Side-chain requirements of a nanobody directed at a MarR-family regulator

The starting design is a 124-residue nanobody that lies against a largely helical surface of its target, a MarR-family DNA-binding transcriptional regulator from Frankiaceae.

Target sequence: MIHSAGQEAWLAIQVLIMAGEGQRQLHRVCQEVDLPPGALKVLLVLCGGPRPMRELVGFFQLDPSYITSMVDALERRGVARREPHPTDRRAKTVAITEDGRKVVERARELMTVPPQSFDVLSAAEQQQLLALLLRVLDAEMDIPDVMRPRPTA

Starting nanobody: QVKLEESGGGLVQAGGSLRLSCAASERSLINDFIAWFRQAPGAEREFVAVILVIVGIAYYADSVKGRFTISRDNAKVTVYLQMNNLKREDTAVYFCAVLLFFFNVKNPIGYAYWGQGTQVTVSS

This is the structural model for those sequences.
């Protein structure tokens, strides 16, 4: 089998995203905002608008009791609350609070911080890496649906 | 509060063009994926296009590919949707939104900071 520098670079990128810094960054963000990763994911979805519990269960495809426990965690922290459904009195919606929006913005700020492993590169090397990545991205005609790795639960 | 504001909608004849704008009131969009969605009466929101603002890389729904172009200004403050060769099926309210840090770019549930939308109506 022939190995090219391009094939090896692509494998290294996949390792950084899937096995390394992507997972550590999510866990550090969750530690900073003091939420379990599952609860933070639910909060991010709620930032787009109130959701019935059935919709959250359907989106995450997890056990309803697990989703319930994540919502309970968000309520205990005052970052989300259950509200009566506007048209179905037997249903509840979950809505983000103002404090929850502040948590989401803090989490997004933390996600832009590059991982500490970038510190092995000089400023000049980081600029070269950026230039190379921008050339590859400029050649790309579409953004893949799975461009960013999914956080772990 | 971060809010997006859409503008540039209106009434246009089939085959005509419009340019929509999307701006944030309280933050830079430079580090974000910004998308346009549209919603016709009685329908669900439909993905139109998305851009990673810092580099300008874009992806389009098949129904608009070749006719619509998403772009941003040089200061990366405003995102645009240039719509050419408009058809009656393009009639909808157009919304812009920010992709959260985990996503499927075509699924509206992954987006936040939705504006109120701007109406596009294509006649005849």
């Amino acid at each position: 089998m022939i190995h090219s520098a391009g094939q090896e670079a692509w494998l290294a990128i996949q390792v950084l995203i899937m096995a390394g810094e992507g997972q550590r960054q999510l866990h550090r963000v969750c530690q900073e905002v003091d939420l379990p990763p599952g609860a933070l994911k639910v909060l991010l979805v709620l930032c787009g608008g109130p959701r019935p519990m059935r919709e959250l269960v359907g989106f995450f495809q997890l056990d309803p009791s697990y989703i319930t426990s994540m919502v309970d965690a968000l309520e205990r922290r005052g970052v989300a609350r259950r509200e009566p459904h506007p048209t179905d009195r037997r249903a509840k919606t979950v809505a983000i609070t103002e404090d929850g929006r502040k948590v989401v913005e803090r989490a997004r700020e933390l996600m832009t911080v590059p991982p500490q492993s970038f510190d092995v590169l000089s400023a000049a090397e980081q600029q070269q890496l950026l230039a190379l990545l921008l050339r590859v991205l400029d050649a790309e005609m579409d953004i893949p649906d799975v461009m960013r790795p999914r956080p772990t639960a | 509060q971060v809010k997006l504001e859409e503008s540039g909608g209106g009434l246009v004849q089939a085959g005509g063009s419009l340019r929509l704008s999307c701006a944030a009131s309280e933050r830079s969009l430079i580090n974000d994926f910004i998308a346009w969605f549209r919603q016709a009466p009685g329908a669900e929101r439909e993905f139109v296009a998305v851009i990673l603002v810092i580099v300008g890389i874009a992806y389009y729904a098949d129904s608009v590919k070749g006719r619509f172009t998403i772009s941003r200004d040089n200061a990366k403050v405003t995102v645009y949707l240039q719509m050419n060769n408009l058809k009656r099926e393009d009639t909808a309210v157009y919304f812009c939104a920010v992709l959260l840090f985990f996503f499927n770019v075509k699924n509206p549930i992954g987006y936040a900071y939705w504006g109120q939308g701007t109406q596009v109506t294509v006649s005849s």

Numbering runs sequentially along each chain and follows no antibody scheme. The nanobody's CDR1 forms salt bridges from Arg27 and Asp32 to target Glu105 and Arg108, respectively. CDR2 rests on target Leu134 and Leu137, while CDR3 covers target Leu44, Val45, Cys47, Arg51 and Phe59. All structures and changes in binding are computed, not measured. Each round mutates the best nanobody so far, called the template, and is compared with it.

Round 1 combines p.Lys106Arg and p.Ile109Leu in CDR3. Lys106 has no stable partner, whereas Ile109 lies against target Val45, Arg51 and Phe59. The variant is predicted to perform on a par with the template, which is retained. Arg106 hydrogen-bonds to the backbone of target Met141, and Leu109 exchanges Val45 for Glu55, suggesting that this patch accepts either isomer.

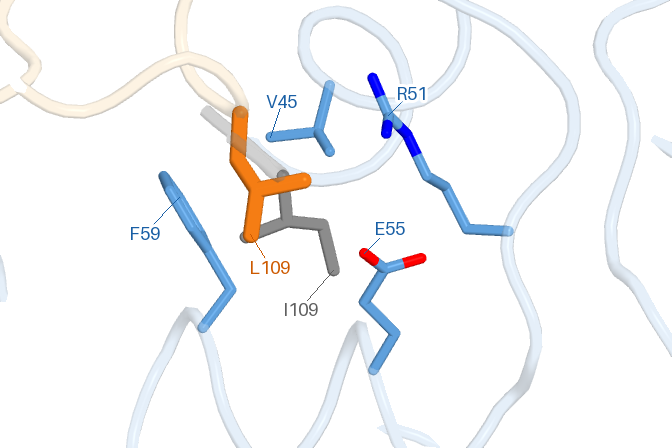
The p.Ile109Leu site with target Val45, Arg51, Glu55 and Phe59, showing the old side chain in gray, the new in orange and target residues in blue. Only one of the repeated predictions is pictured each time, with dashes for its possible hydrogen bonds; the text follows the consensus of the predictions, so the two can differ.

Round 2 makes p.Ile109Ala alone, at the same contact with target Val45, Arg51 and Phe59. The mutation appears detrimental to predicted binding. No reliable pose emerges, plausibly because a methyl group cannot cover the surface that isoleucine or leucine buries.

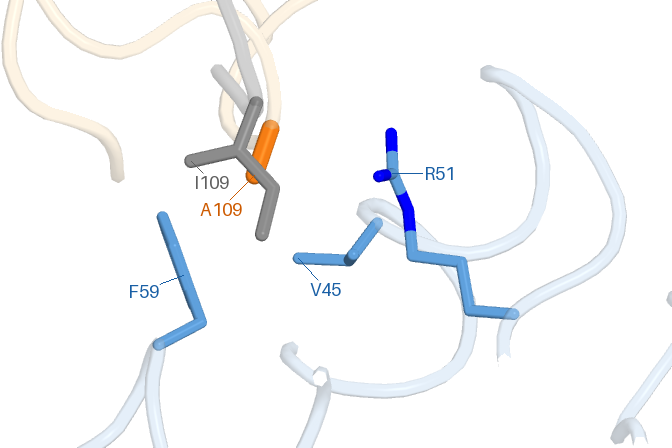
The p.Ile109Ala site with target Val45, Arg51 and Phe59.

Round 3 pairs p.Phe103Leu with p.Lys106Leu. Phe103 only grazes target Arg150, and Lys106 has no lasting contact. This variant is flagged as probably looser than the template in the model. Its placement is uncertain, and the sparse original contacts do not explain the loss.

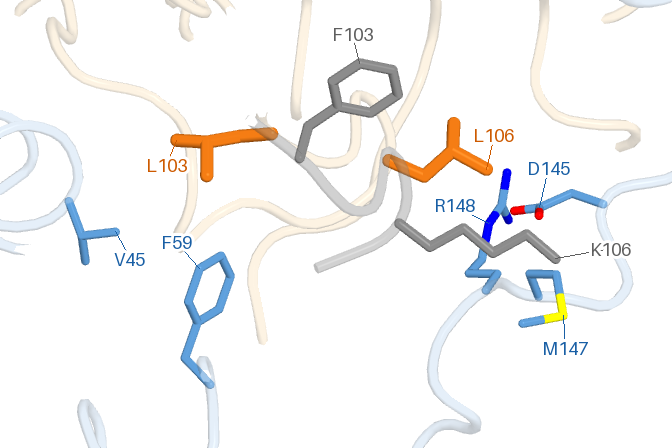
The p.Phe103Leu and p.Lys106Leu sites with target Val45, Phe59, Asp145, Met147 and Arg148.

Round 4 introduces p.Ile57Arg, p.Phe101Pro and p.Ile109Leu. Ile57 touches target Leu137, Phe101 touches target Leu44, and Ile109 occupies the patch around target Phe59. Predicted affinity holds steady, and the template stays. The pose shifts: Arg57 forms a salt bridge with target Asp138, Pro101 merely brushes target Met111, and Leu109 keeps only Phe59. The nanobody's Phe103 takes over Leu44, so gains and losses may cancel.

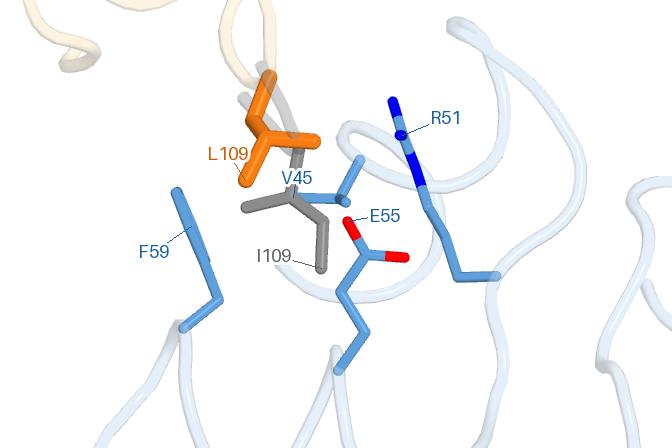
The p.Ile109Leu site with target Val45, Arg51, Glu55 and Phe59.

Round 5 tests p.Phe102Val with p.Tyr111Thr. Phe102 has no consistent partner, and Tyr111 skims target Gly48. As a result of the pair, computed affinity decreases. The complex cannot be modelled with confidence; the rings may support the shape of CDR3, but neither mutation is isolated.

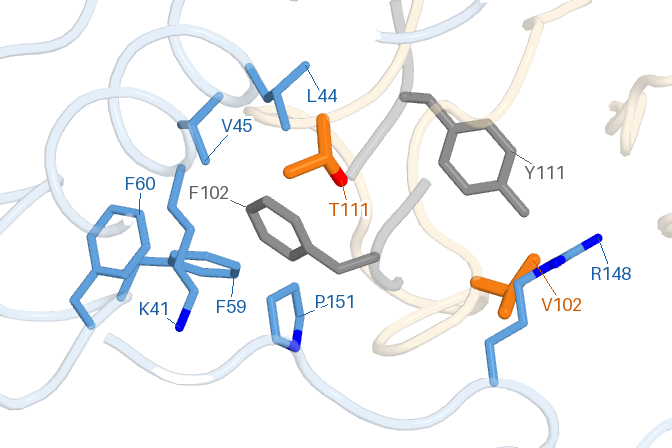
The p.Phe102Val and p.Tyr111Thr variant laid onto the earlier pose, with target Lys41, Leu44, Val45, Phe59, Phe60 and Arg148.

Round 6 makes p.Leu99Val, at a residue in marginal contact with target Arg108. The valine form is predicted to perform worse than the template and yields no dependable pose. So faint a contact hardly explains this, and β-branching may instead disturb the base of the loop.

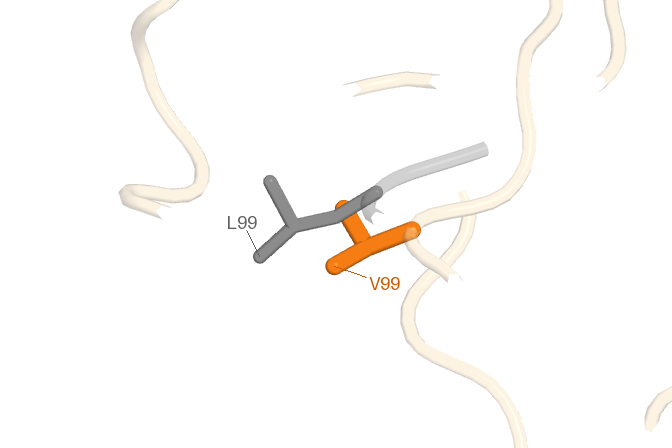
The p.Leu99Val site, with no target residue near enough to be drawn.

Round 7 makes p.Leu100Met, where leucine only just reaches target Leu44 and Arg108. The mutation appears beneficial to predicted binding, and the variant becomes the template. Met100 settles against target Leu44, Cys47 and Arg108, while the nanobody's Asn107 meets target Phe59. The longer, flexible side chain probably fills space that branched leucine leaves open.

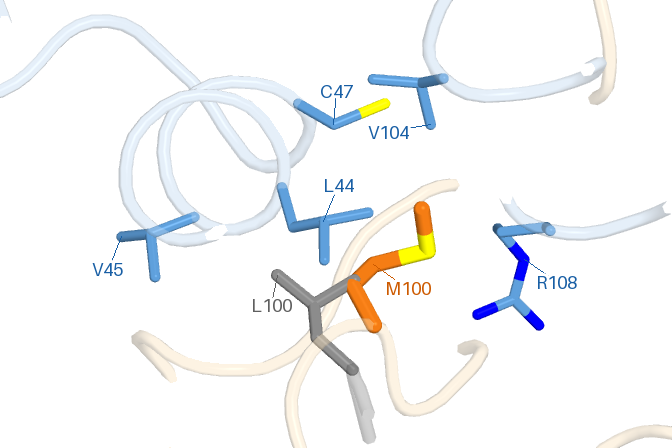
The p.Leu100Met site with target Leu44, Val45, Cys47, Val104 and Arg108.

Round 8 combines p.Val98Glu and p.Tyr113Leu. Val98 grazes target Arg108; Tyr113 lies against target Cys47 and hydrogen-bonds to target Glu105. The model marks this variant as probably far looser than the template, without a credible pose. Leucine cannot make the hydrogen bond, and a charge at the loop's base may add to the cost.

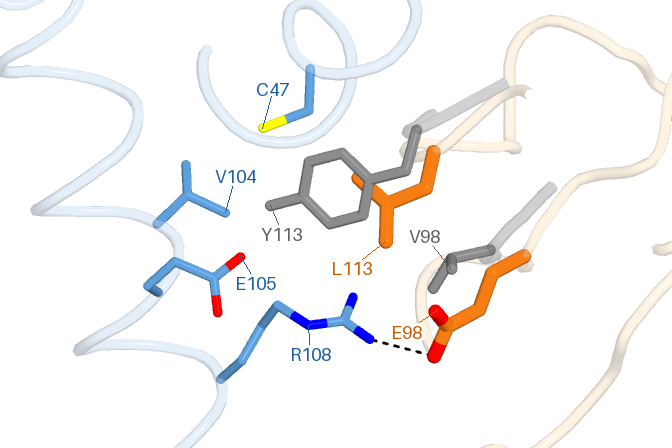
The p.Tyr113Leu and p.Val98Glu sites with target Cys47, Val104, Glu105 and Arg108.

Round 9 joins p.Phe101Pro to p.Asn107Asp. Phe101 now contacts target Lys41, Phe59 and Phe60, and Asn107 shares that Phe59. With these mutations, predicted affinity falls, and no pose is well defined. Losing the ring may matter, although the same proline is tolerated with different partners in round 4.

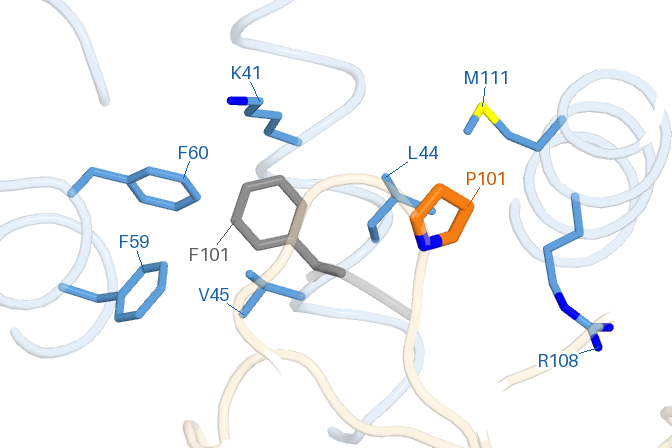
The p.Phe101Pro site with target Lys41, Leu44, Phe59, Phe60 and Met111.

Round 10 brings together p.Ile57Arg and p.Val105Pro. Ile57 rests on target Leu134, Leu137 and Asp138, while Val105 has no regular partner. Computed affinity increases, and both mutations enter the template. Arg57 keeps Leu134 and forms a salt bridge with Asp138, and Pro105 meets target Met141. The nanobody's Tyr59 also engages Leu137 and Asp138, although Met100 loses target Leu44. Charge pairing and a stiffer loop could both contribute.

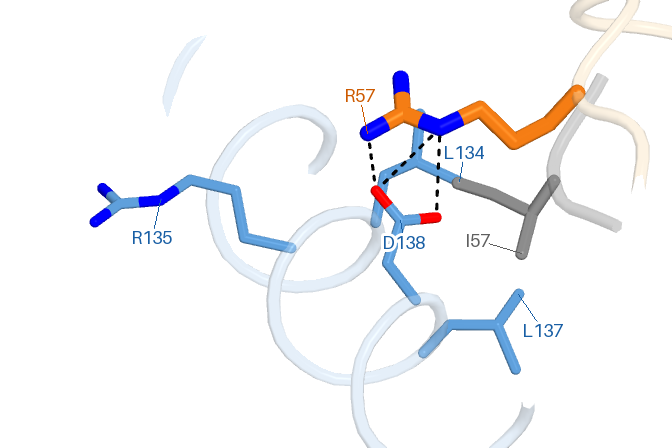
The p.Ile57Arg site with target Leu134, Arg135, Leu137 and Asp138.

Round 11 tests p.Ala112Glu and p.Tyr113Val. Both original residues touch target Cys47, and Tyr113 also hydrogen-bonds to target Glu105. The variant is predicted to perform far worse than the template. Glu112 gains a salt bridge with target Arg108 and a backbone hydrogen bond with target Gly48, but Val113 has no lasting contact. Together with round 8, this suggests that the tyrosine is hard to replace.

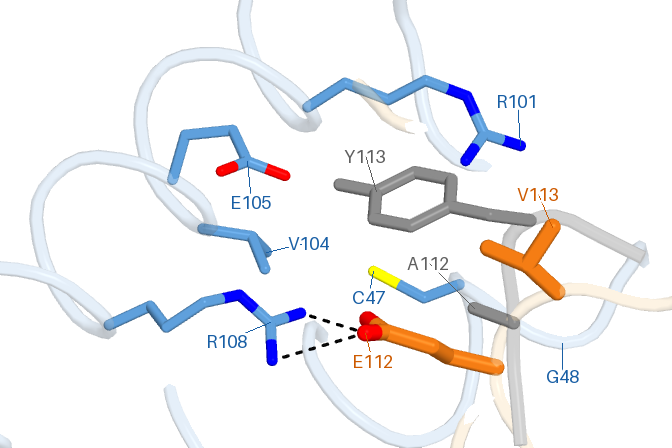
The p.Ala112Glu and p.Tyr113Val sites with target Cys47, Gly48, Glu105 and Arg108.

Round 12 pairs p.Leu52Met with p.Tyr111Met, at residues that lightly touch target Leu134 and Gly48, respectively. The pair appears detrimental to modelled binding. Met52 lies against Leu134 and Met111 remains peripheral, but nanobody Met100 leaves target Cys47, and Phe101 leaves target Lys41 and Phe59. This rearrangement of CDR3 may outweigh its new contacts.

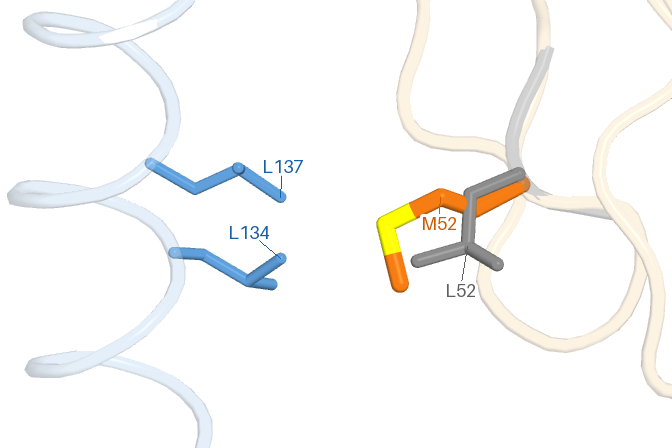
The p.Leu52Met site with target Leu134 and Leu137.

Round 13 introduces p.Arg57Ser, p.Tyr59Gly and p.Phe101Tyr. Nanobody Arg57 and Tyr59 both bond to target Asp138 and together cover target Leu134, Leu137 and Met141; Phe101 contacts target Lys41, Phe59 and Phe60. The prediction is of probably far looser binding. Ser57 and Gly59 hold no stable contacts, and Tyr101 only brushes target Leu44. Stripping CDR2 of its anchors is a likely cause, though it cannot be separated from the added hydroxyl.

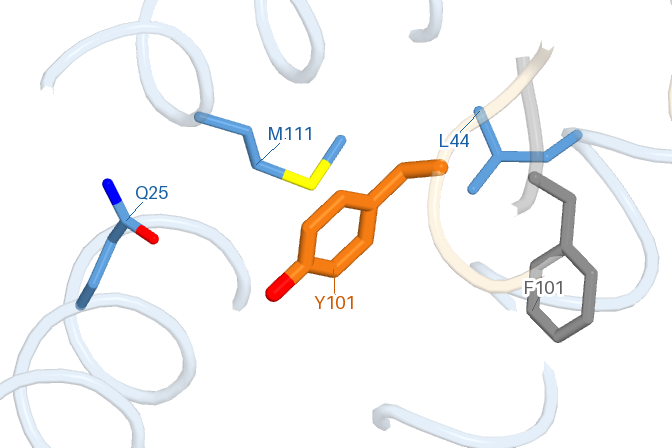
The p.Phe101Tyr site, with the old nanobody laid onto the new pose, beside target Gln25, Leu44 and Met111.

Round 14 combines p.Phe33Ser, p.Asn104Asp and p.Lys106Thr. Phe33 skims target Leu137, Asn104 lies against target Arg148, and Lys106 touches target Asp145 and hydrogen-bonds to the backbone of target Met141. Predicted affinity falls sharply. Ser33 and Asp104 find no steady partner, and Thr106 scarcely reaches Met141 or Arg148. The CDR3 tip seems to lose its hold on this target loop, despite a charge at 104 that might suit Arg148.

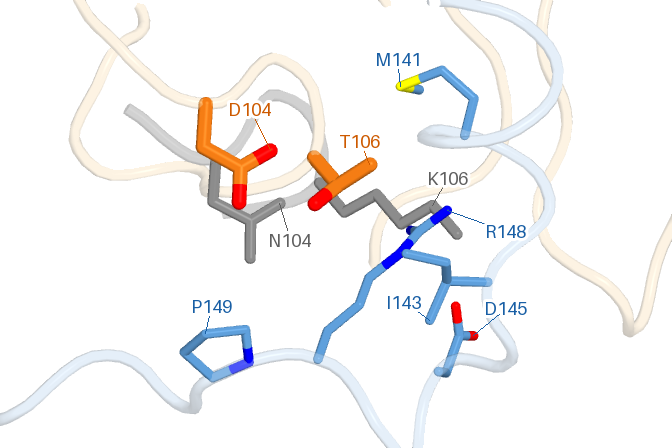
The p.Lys106Thr and p.Asn104Asp sites with target Met141, Asp145, Arg148 and Pro149.

Round 15 makes p.Asn107Glu, p.Ile109Leu and p.Ala112Gly. Asn107 now lacks a stable contact, Ile109 spans target Val45, Arg51, Glu55 and Phe59, and Ala112 touches target Cys47. Computed affinity increases, and all three mutations are carried forward. Glu107 lies against target Phe59, Leu109 keeps Arg51, Glu55 and Phe59, and Gly112 makes only faint contact. Met100 regains target Leu44, so the loop may seat better, but no single mutation can be credited.

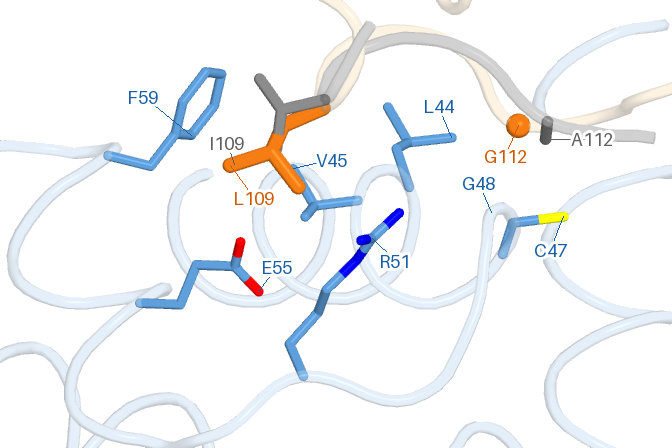
The p.Ile109Leu and p.Ala112Gly sites with target Val45, Cys47, Gly48, Arg51, Glu55 and Phe59.

Round 16 makes p.Lys106Arg alone, where lysine touches target Met141 and hydrogen-bonds to its backbone. The arginine form is predicted to perform on a par with the template and is not adopted. It keeps the hydrogen bond and adds a salt bridge with target Asp145, but also lies against target Arg148. Attraction and repulsion probably offset each other.

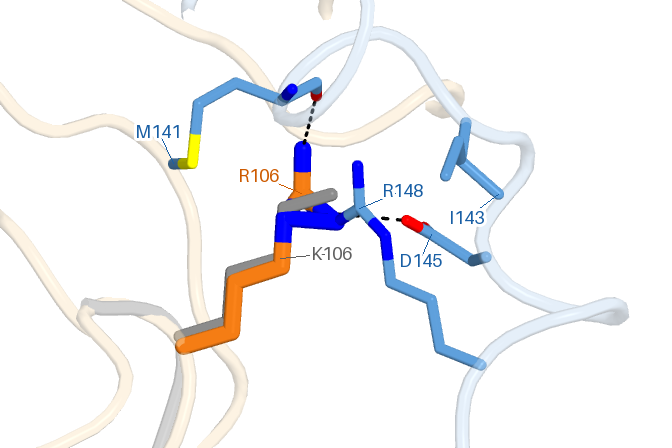
The p.Lys106Arg site with target Met141, Ile143, Asp145 and Arg148.

Round 17 pairs p.Tyr59Asn with p.Leu109Ala. Nanobody Tyr59 covers target Leu137, Asp138 and Met141, hydrogen-bonding to Asp138, while Leu109 contacts target Arg51, Glu55 and Phe59. The pair appears strongly detrimental to predicted binding. Asn59 keeps Met141 and hydrogen-bonds to target Asp142, and Ala109 retains only target Phe59. Both smaller residues presumably bury too little surface, as round 2 already suggests for position 109.

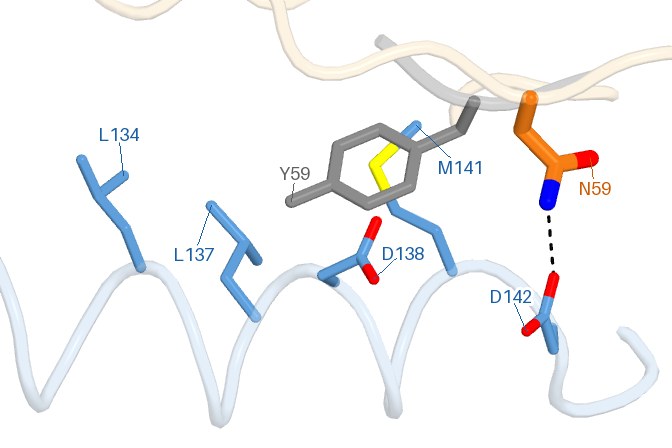
The p.Tyr59Asn site with target Leu134, Leu137, Asp138, Met141 and Asp142.

Round 18 tests p.Leu29Val and p.Lys106Tyr. Leu29 has no persistent contact, and Lys106 holds target Met141. This variant is computed to be probably tighter and becomes the template. Val29 only grazes target Arg108. Tyr106 preserves the hydrogen bond to the Met141 backbone, extends over target Met147, Arg148 and Pro149, and hydrogen-bonds to Arg148. Nanobody Tyr60 and Asp62 also engage Arg148. An uncharged ring plausibly suits this loop better than a cation, although the tyrosine is not tested alone.

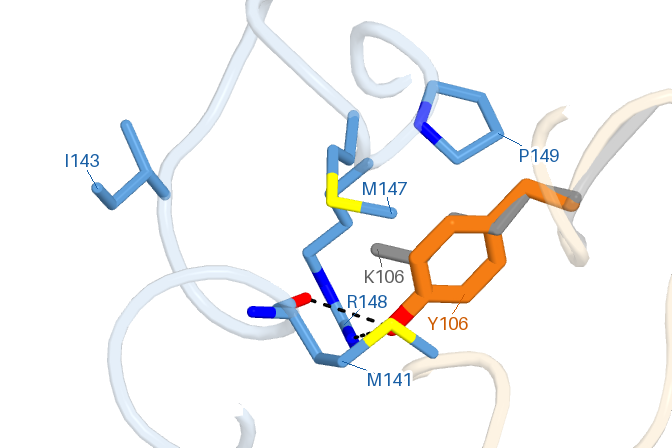
The p.Lys106Tyr site with target Met141, Ile143, Met147, Arg148 and Pro149.

This is the best design overall, carrying p.Leu29Val, p.Ile57Arg, p.Leu100Met, p.Val105Pro, p.Lys106Tyr, p.Asn107Glu, p.Ile109Leu and p.Ala112Gly. It is predicted to bind far better than the starting nanobody, with a confidently modelled interface.

Final nanobody: QVKLEESGGGLVQAGGSLRLSCAASERSVINDFIAWFRQAPGAEREFVAVILVIVGRAYYADSVKGRFTISRDNAKVTVYLQMNNLKREDTAVYFCAVLMFFFNPYEPLGYGYWGQGTQVTVSS

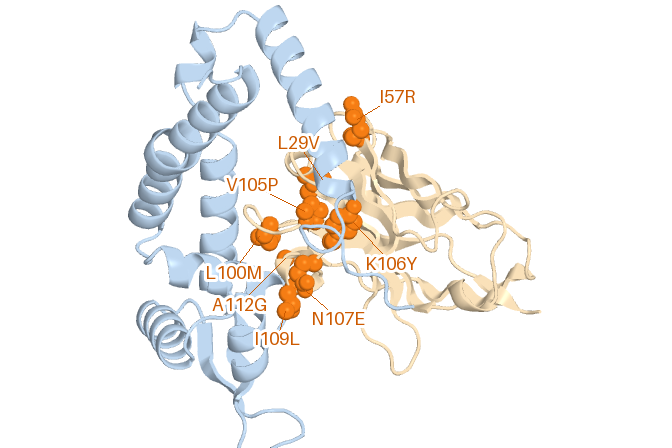
The final complex, with the target in pale blue, the nanobody in pale orange and side chains that differ from the start as orange spheres.

Against this target, the predictions favor a bulky, largely hydrophobic CDR3 flanked by specific polar anchors. Methionine at nanobody position 100, the only gain isolated by a single mutation, suits target Leu44 and Arg108. Phenylalanines at 101 to 103 cover a surface that includes target Leu26, Leu44, Val45, Phe59, Phe60 and Met111. Position 109 calls for leucine or isoleucine beside target Arg51 and Phe59, and 113 for a tyrosine that reaches target Cys47 and Glu105. In CDR2, arginine at 57 and tyrosine at 59 combine bonds to target Asp138 with cover for target Leu134 and Leu137. Proline at 105 and tyrosine at 106 fit the stretch from target Met141 to Pro149, while nanobody Asp32 and Asp62 pair with target Arg108 and Arg148, respectively.

The predictions disfavor alanine at 109 and valine at 99 and, with less certainty because the mutations come in combination, shrinking the residues at 57, 59 and 113 or removing the CDR3 rings. They also caution against relying on a new salt bridge that sits beside a like charge or comes at the expense of an established aromatic contact.